# A Minibinder Against a Viral DHFR Domain-Containing Protein

The target is a viral DHFR domain-containing protein, a member of the dihydrofolate reductase family. The binder is a helical miniprotein of 68 residues. All structures and binding effects described here are computed, plausible perhaps, but not measured.

Target sequence: MLTIIMATAKIGNKLLFGDTSGKLPWGHIKEDMKHFMDMTEVASGRIFACSRSTYVTLPEAARKRLKPLVVVEDYNRLAEMLEAADMDLTEVVVLGGRKLIDSCIPAADHIMISEIGNVEHKDSFIYLRDETVAKLSDFEQKSTCFYFNIGGYEVVKGVPYLRQAYVLSKD

Starting design: SFRELSEEEFQAVIDEAVEKLGKDAFFDFLNVAFSLEDGDYDFAFEYLEKLPEDAKELAYKYIEIMKQ

Backbone model:
């Protein structure tokens, strides 16, 4: 089973993925970090994958926690490493970057998406390619969790926040 | 300075890694081995420094084969 996990912000018809600075475009969001930690629990038979650029931007604590972690640039290399391991694996969790995610989508069973609200375009922003966004239409949304809380989570105007998280699955 | 390994040579290295390493150390070793194969030496050696000792010894053995 292959699962992709990513955070995005919808700006027009595009999905914001990153920033040329290498930092998250929306900065630090505590609720999104907690959601990431919950979705990336270490388990028997679970393996994590990311690109080099994602690896170097991960906090040291995350790099130490996410084990096993393979560092690959695309799906073909990921598949070679998994095949070479010849292990009983139950799930591969792909974290990013953009090229790795795009190449993994045809093989993905699930895509877990965090949607960040109150993000406005900047010229330094890196978006998912239109071809990548089009591939997401082959998936069906199976579950949604809204994070803006009706009692304790305040949405502040102009401040980026974790709006929702949802799971896309192939039919 | 580094030669490409034949498919047989690479498979022999993989087989030794499967035999000698635990699961986590095995994938740490593969990150080094495939980075070297791709010619990404800065990343490969930087990652190698962080390997557990058994994986590091195997990575150096692999590097010595590539120098021949």
């Amino acid at each position: 089973m292959l699962t992709i996990i990513m955070a995005t912000a919808k700006i027009g018809n595009k999905l914001l993925f990153g920033d040329t600075s290498g930092k998250l475009p929306w900065g630090h969001i505590k609720e999104d970090m907690k959601h990431f930690m919950d979705m990336t629990e270490v388990a028997s038979g679970r393996i994590f994958a990311c690109s080099r650029s994602t690896y170097v931007t991960l906090p040291e604590a995350a790099r130490k926690r996410l084990k096993p972690l393979v560092v690959v640039e695309d799906y073909n290399r990921l598949a070679e490493m998994l095949e070479a391991a010849d292990m009983d694996l139950t799930e591969v969790v792909v974290l990013g970057g953009r090229k790795l995610i795009d190449s993994c989508i045809p093989a993905a069973d699930h895509i877990m998406i965090s949607e960040i609200g109150n993000v406005e375009h900047k010229d330094s922003f890196i978006y998912l390619r239109d071809e990548t966004v089009a591939k997401l239409s082959d998936f069906e949304q199976k579950s949604t969790c809204f994070y803006f809380n009706i009692g304790g989570y305040e949405v502040v105007k102009g401040v980026p926040y974790l709006r929702q998280a949802y799971v896309l699955s192939k039919d | 300075s580094f030669r490409e390994l034949s498919e047989e040579e690479f498979q022999a290295v993989i087989d030794e890694a499967v035999e000698k390493l635990g699961k986590d150390a095995f994938f740490d070793f593969l990150n080094v081995a495939f980075s070297l194969e791709d010619g990404d030496y800065d990343f490969a050696f930087e990652y190698l420094e962080k390997l557990p000792e058994d994986a590091k010894e195997l990575a150096y053995k692999y590097i010595e084969i590539m120098k021949q």

The starting design lies mainly along its helix 2. Phe27 reaches into a nonpolar patch made by the target's Ile47, Pro68, Val70, Ala85 and Met87. Beside it, the side chain of Asn31 hydrogen-bonds to the backbone of the target's Leu69 and Val71, on a strand. Phe34 and Leu30 meet the target helix that carries Arg77 and Met81. Acidic residues ring this core: Asp28 pairs with the target's Lys67, Glu37 and Asp38 with Arg77, and Asp40 with Arg52. Helix 3 adds Phe43 and Tyr47, near the target's Tyr55. Helix 1 hardly takes part, and helix 4 not at all.

Each candidate below is made from the running best, which at first is this design.

## N31W/Y47F

Is it true that N31W/Y47F would leave binding to the target unaffected?

No, predicted binding would drop sharply, and the running best stays. The model no longer places the binder reliably, so the new contacts cannot be read. Asn31 had been bonded to the backbone of the target's Leu69 and Val71. Tryptophan is far larger and cannot replace both amide bonds, which may be the reason, though Y47F came along with it.

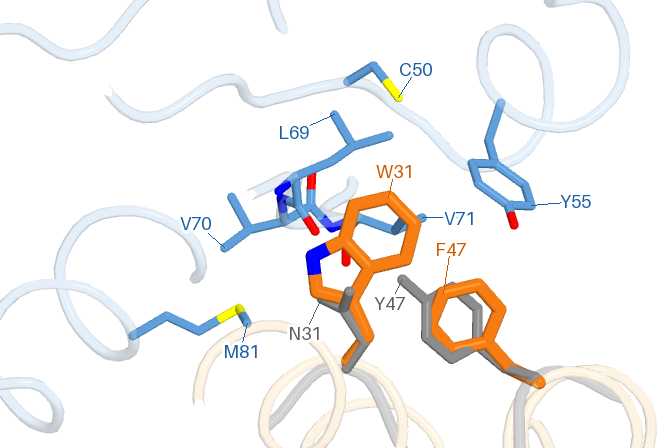
N31W and Y47F, laid onto the earlier design's pose, with the old side chains gray, the new ones orange and the target's residues, including Leu69, Val70 and Val71, blue. Only one of the repeated predictions is pictured each time, with dashes for its possible hydrogen bonds; the discussion ignores those that don't recur across predictions.

## K23A/Y47F

Estimate whether K23A/Y47F improves, impairs, or maintains binding.

It likely impairs predicted binding, so the running best stays. Lys23, at the start of helix 2, lies against the target's Pro68 and Met87; Ala23 only grazes Met87. Phe47 still rests on the target's Tyr55, as Tyr47 did. The shorter side chain at 23 may explain the loss, but the missing Tyr47 hydroxyl cannot be ruled out.

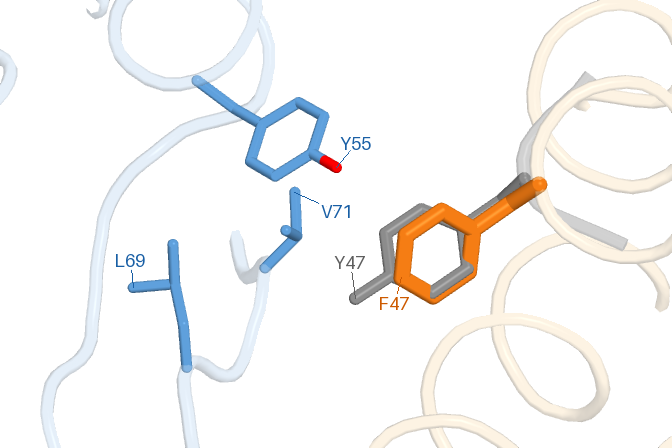
Y47F in close-up, with the target's Tyr55, Leu69 and Val71.

## L30M/K50E

Does L30M/K50E compromise binding relative to the running best?

No, it is a predicted improvement, and it becomes the running best. Met30 keeps Leu30's contact with the target's Met81. On helix 3, Lys50 had sat close to the target's Arg63, positive near positive; Glu50 makes no steady contact. Relief of that repulsion may help, but the two changes are not separated.

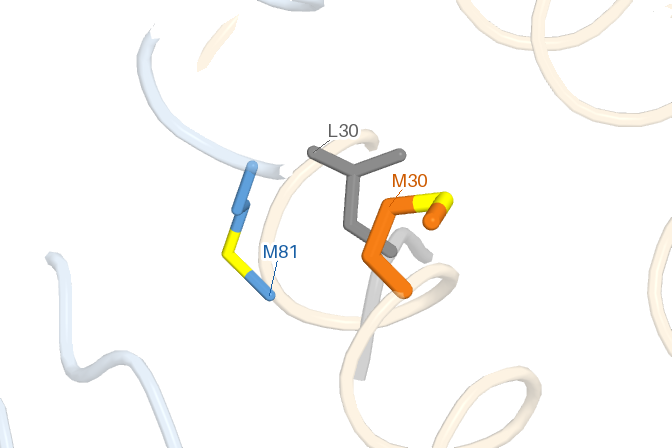
L30M in close-up, with the target's Met81.

## V18K/L58F

Is it true that V18K/L58F would leave binding to the target unaffected?

No, predicted binding would rise, and this candidate is the new running best. At the end of helix 1, Val18 had only brushed the target's Ala84. Lys18 hydrogen-bonds to the backbone of Ala85 and Asp86 and lies against Met87. Phe58, on helix 4, makes no steady contact, as Leu58 made none. The new polar bonds are the likelier source of the gain, though L58F could contribute indirectly.

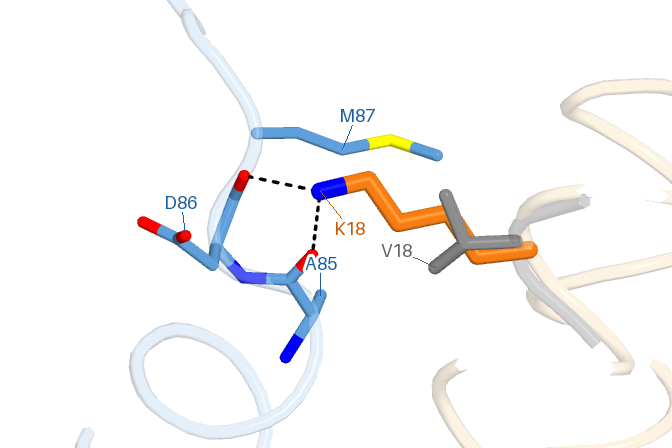
V18K in close-up, the old binder laid onto the new pose, with the target's Ala85, Asp86 and Met87.

## I14Y

Estimate whether I14Y improves, impairs, or maintains binding.

It likely impairs predicted binding, and the running best is kept. Ile14, in helix 1, lightly touches the target's Ala84; Tyr14 has no steady contact. Nearby, Gln11 loses its hydrogen bond to the backbone of Ala84, and Lys18 loses both of its own, to Ala85 and Asp86. Since this change stands alone, the effect is its own, perhaps because the bulky ring disturbs how helix 1 sits.

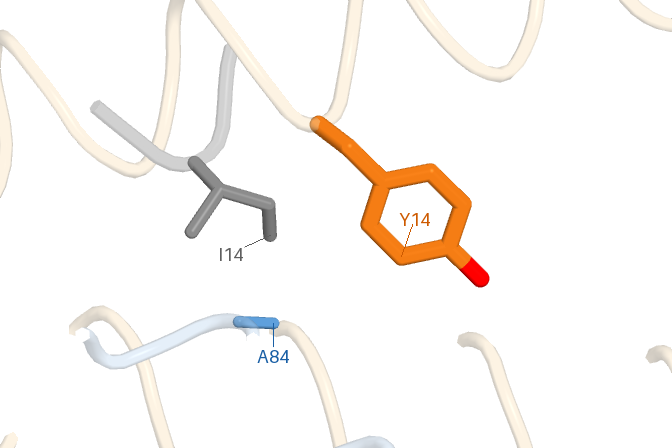
I14Y in close-up, with the target's Ala84.

## E37Q

Does E37Q compromise binding relative to the running best?

No, it is predicted to match it, and the running best is not replaced. Near the end of helix 2, Glu37 forms a salt bridge with the target's Arg77, and Gln37 makes no steady contact. Losing a charge pair at no visible cost suggests that this one adds little, perhaps because Asp38 also pairs with Arg77.

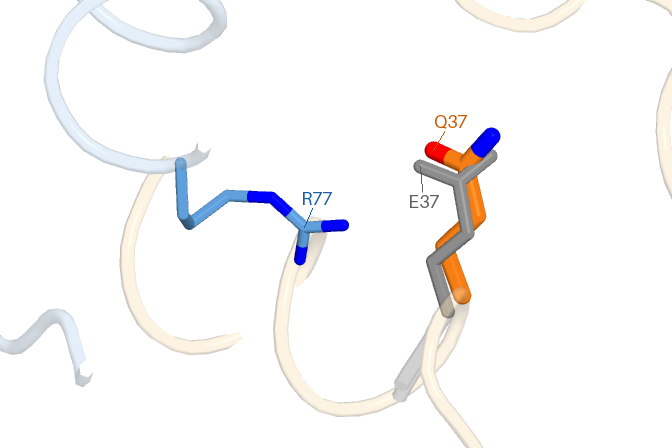
E37Q in close-up, with the target's Arg77.

## Q11T/F27L/D38L/F43I

Is it true that Q11T/F27L/D38L/F43I would leave binding to the target unaffected?

No, predicted binding would drop sharply, so the running best stands. The binder shifts on the target. Leu27 touches only Lys67 and Pro68, where Phe27 had met five residues. Leu38 swaps the salt bridge with Arg77 for nonpolar contacts, while Thr11 and Ile43 keep much of what Gln11 and Phe43 had. The smaller side chain at 27 may fill the patch poorly, but four changes share the blame.

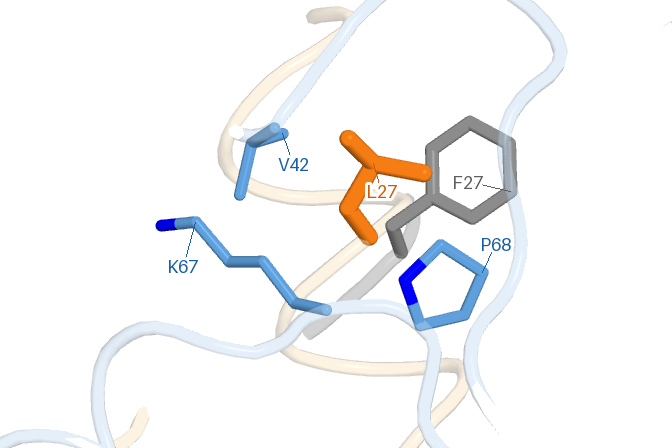
F27L in close-up, the old binder laid onto the new pose, with the target's Val42, Lys67 and Pro68.

## N31G

Estimate whether N31G improves, impairs, or maintains binding.

It likely impairs predicted binding, by a large margin, and the running best remains. Gly31 has no side chain to bond with the backbone of the target's Leu69 and Val71, and it only grazes Val71 and Met81. With no other change present, the loss belongs to position 31. The missing amide is the plainest explanation, though glycine can also loosen a helix.

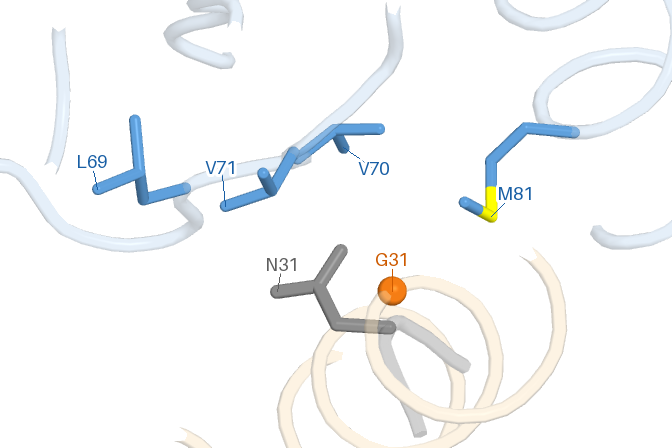
N31G in close-up, with the target's Leu69, Val70, Val71 and Met81.

## K23W/F26M/F34R/D38W

Does K23W/F26M/F34R/D38W compromise binding relative to the running best?

Yes, it is predicted to compromise it severely, so the running best holds. Trp23 gains contacts with the target's Ile47 and Met87, and Trp38 lies across Val72, Arg77 and Met81. Against that, Met26 barely touches Ala85, Arg34 keeps only Met81 of Phe34's contacts, and Asp38's salt bridge with Arg77 is gone. Trading an acid for an arginine's neighbor and a phenylalanine for a positive charge, both near Arg77, may be what hurts, but no single change can be blamed.

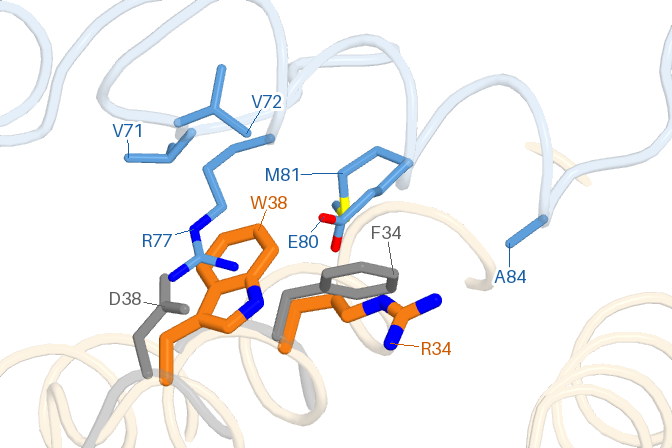
F34R and D38W in close-up, with target residues including Arg77, Glu80 and Met81.

## K23R

Is it true that K23R would leave binding to the target unaffected?

Yes, predicted binding is essentially unaffected, and the running best stays as it is. Arg23 still lies against the target's Pro68, and it adds contact with Ser44 and a hydrogen bond to the backbone of Arg46. These extra contacts bring no predicted gain, and the contacts alone do not say why.

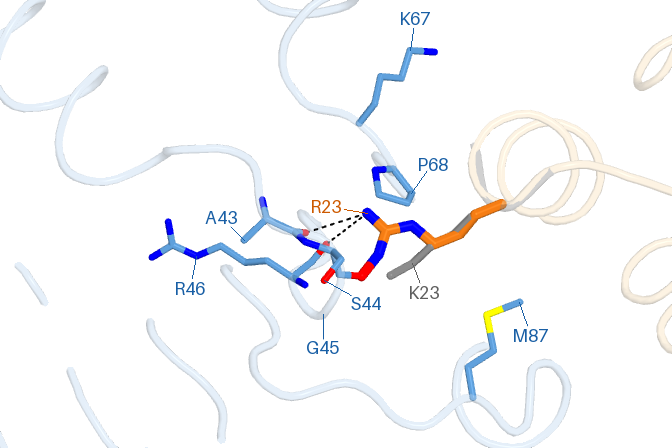
K23R in close-up, with target residues including Ser44, Arg46 and Pro68.

## K18V/D28T

Estimate whether K18V/D28T improves, impairs, or maintains binding.

It likely impairs predicted binding, and heavily; the running best is unchanged. Val18 rests on the target's Ala85 but cannot make Lys18's hydrogen bonds to the backbone of Ala85 and Asp86. Thr28 loses Asp28's salt bridge with Lys67. Both changes remove polar partners, which may explain the fall, but their shares are unknown.

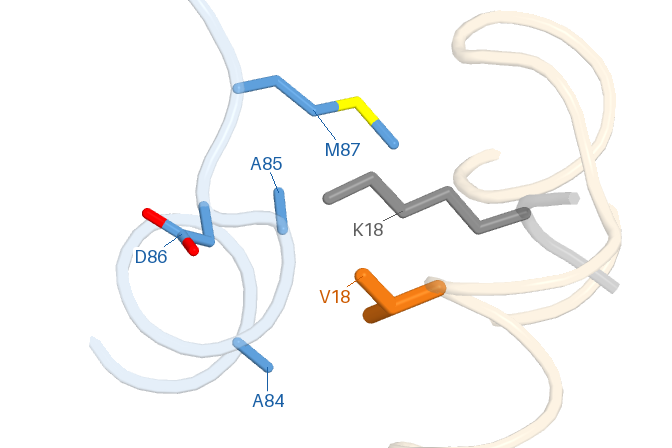
K18V in close-up, with the target's Ala84, Ala85, Asp86 and Met87.

## E37R

Does E37R compromise binding relative to the running best?

No, it is a predicted improvement, and it becomes the running best. Arg37 gives up the salt bridge with the target's Arg77 and forms one with Glu80 instead, despite lying close to Arg77's like charge. The change is alone, so the gain is its own. As glutamine at 37 had cost nothing, the new pairing with Glu80 is the likely benefit.

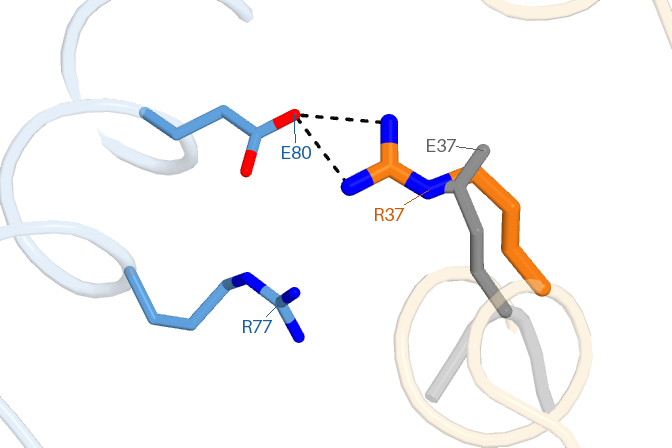
E37R in close-up, with the target's Arg77 and Glu80.

## F27Y/D38S/D40G/Y47W

Is it true that F27Y/D38S/D40G/Y47W would leave binding to the target unaffected?

No, predicted binding would drop sharply, and the running best is retained. Tyr27 keeps most of Phe27's contacts but loses the target's Ala85. Ser38 and Gly40 make no steady contact, so the salt bridges with Arg77 and Arg52 both vanish. Trp47 still rests on Tyr55 and adds Val71. Losing two acids opposite two arginines is a reasonable suspect, though the added hydroxyl at 27 may matter too.

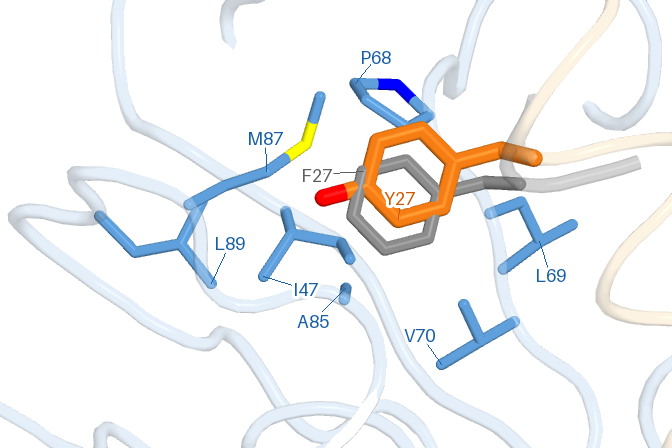
F27Y in close-up, with target residues including Ile47, Pro68, Val70 and Met87.

## K23I/S35G

Estimate whether K23I/S35G improves, impairs, or maintains binding.

It likely maintains predicted binding, so the running best is not replaced. Ile23 keeps Lys23's contacts with the target's Pro68 and Met87, both nonpolar. Position 35 makes no steady contact before or after. The charge at 23 seems dispensable so long as a side chain still covers Pro68.

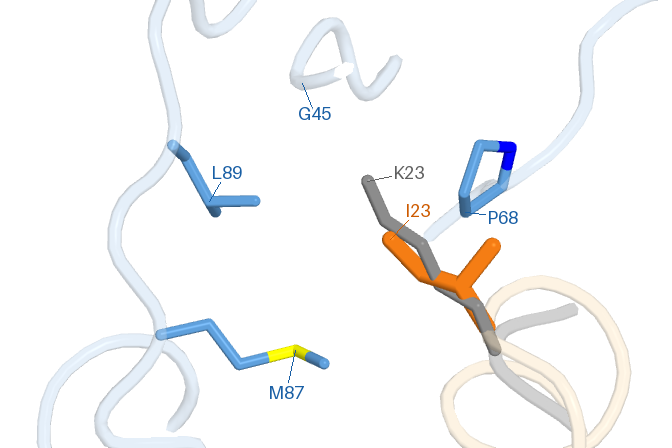
K23I in close-up, with the target's Gly45, Pro68, Met87 and Leu89.

## K23I/E57K

Does K23I/E57K compromise binding relative to the running best?

No, it is predicted to match it, and the running best carries on. Ile23 again lies on the target's Pro68 and Met87, as Lys23 does. Position 57, on helix 4, makes no steady contact with either residue, so reversing its charge probably matters little at the interface.

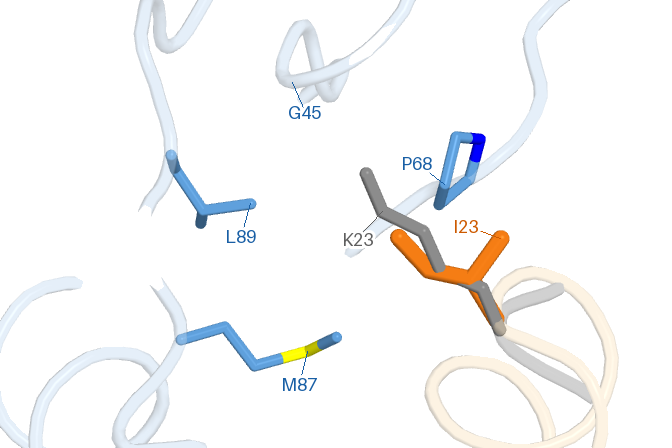
K23I in close-up, beside the target's Gly45, Pro68, Met87 and Leu89.

## F27S/M30Q/D40I/E50L

Is it true that F27S/M30Q/D40I/E50L would leave binding to the target unaffected?

No, predicted binding would drop sharply, and the running best stays. Ser27 only grazes the target's Pro68, Leu69 and Val70. Gln30 gains a hydrogen bond to the backbone of Met81 but loses contact with Ala85. Ile40 touches Arg52 without the salt bridge, and Leu50 barely reaches Tyr55. A small polar side chain in the nonpolar patch is the likeliest harm, yet the changes are not separated.

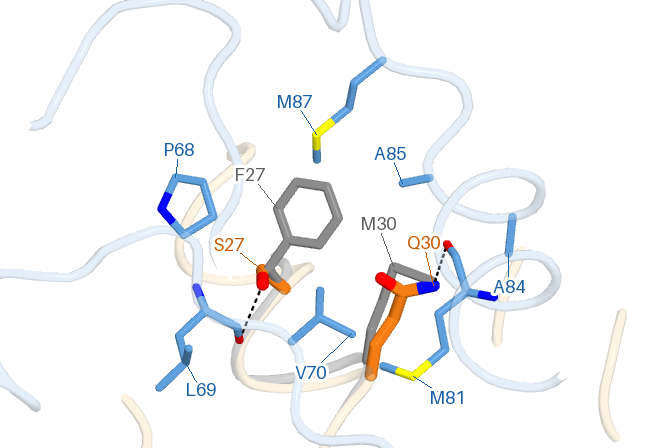
F27S and M30Q in close-up, with target residues including Pro68, Val70, Met81 and Ala85.

## Q11L/K18H/Y47Q/E50F

Estimate whether Q11L/K18H/Y47Q/E50F improves, impairs, or maintains binding.

It likely impairs predicted binding, by a large margin, leaving the running best in place. Leu11 loses Gln11's hydrogen bond to the backbone of the target's Ala84. His18 keeps the bond to Ala85 but not the one to Asp86. Gln47 stays on Tyr55 and hydrogen-bonds to it, while Phe50 makes no steady contact. Weaker polar anchoring from helix 1 may contribute; which change matters most is open.

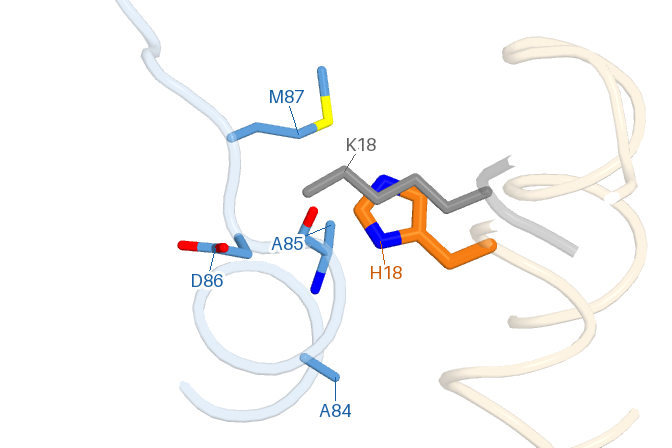
K18H in close-up, with the target's Ala84, Ala85, Asp86 and Met87.

## V13L/K23I/D24A/E50I

Does V13L/K23I/D24A/E50I compromise binding relative to the running best?

No, it is a predicted improvement, and it becomes the running best. Ile23 holds the target's Pro68 and Met87 as before. Ala24 barely touches Lys67 and Pro68, where Asp24 had rested on Lys67. Ile50 just reaches Tyr55, and Leu13, like Val13, has no steady contact. These small differences do not explain the gain, and K23I had brought none in two earlier pairings, so the credit stays shared.

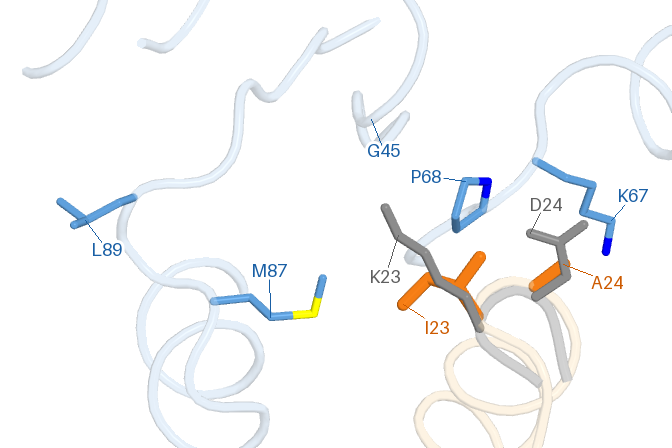
K23I and D24A in close-up, with the target's Gly45, Lys67, Pro68, Met87 and Leu89.

## The Best Design and What the Target Wants

This last candidate is the overall best, predicted to bind far better than the starting design. It carries V13L, V18K, K23I, D24A, L30M, E37R, K50I and L58F.

Final design: SFRELSEEEFQALIDEAKEKLGIAAFFDFMNVAFSLRDGDYDFAFEYLEILPEDAKEFAYKYIEIMKQ

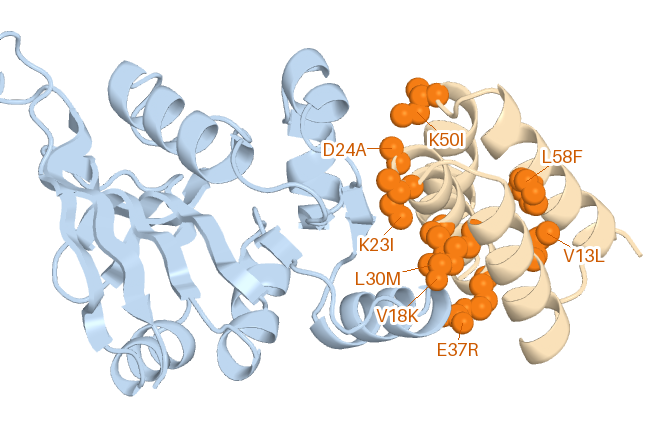
The whole final complex, with the target pale blue, the binder pale orange and the side chains that differ from the start shown as orange spheres.

The predictions favor a binder that fills the target's nonpolar patch and also satisfies the exposed backbone beside it. Asn31 has the clearest case: glycine alone is heavily penalized there, and a candidate with tryptophan fares as badly. Keep a side chain that can hydrogen-bond to the backbone of Leu69 and Val71.

Phe27 is best left as a large, purely nonpolar aromatic. Leucine, tyrosine and serine all appear in candidates that fall sharply, though never alone. Position 23 is more forgiving: lysine, arginine and isoleucine look interchangeable where they cover Pro68, while alanine appears in a weaker pair.

On helix 1, a long polar side chain at 18 seems to suit the backbone at Ala85 and Asp86, though lysine was never tested by itself. Gln11 may help similarly at Ala84. Avoid a bulky tyrosine at 14, which is harmful on its own.

Charge should answer charge. Arginine at 37, facing Glu80, is a gain in isolation. Acids at 28, 38 and 40, opposite Lys67, Arg77 and Arg52, are worth keeping, since every candidate that removes one falls sharply, always with other changes present. At 50, lysine near Arg63 looks unhelpful, but the best replacement is unsettled, because nonpolar residues there appear in both better and worse candidates.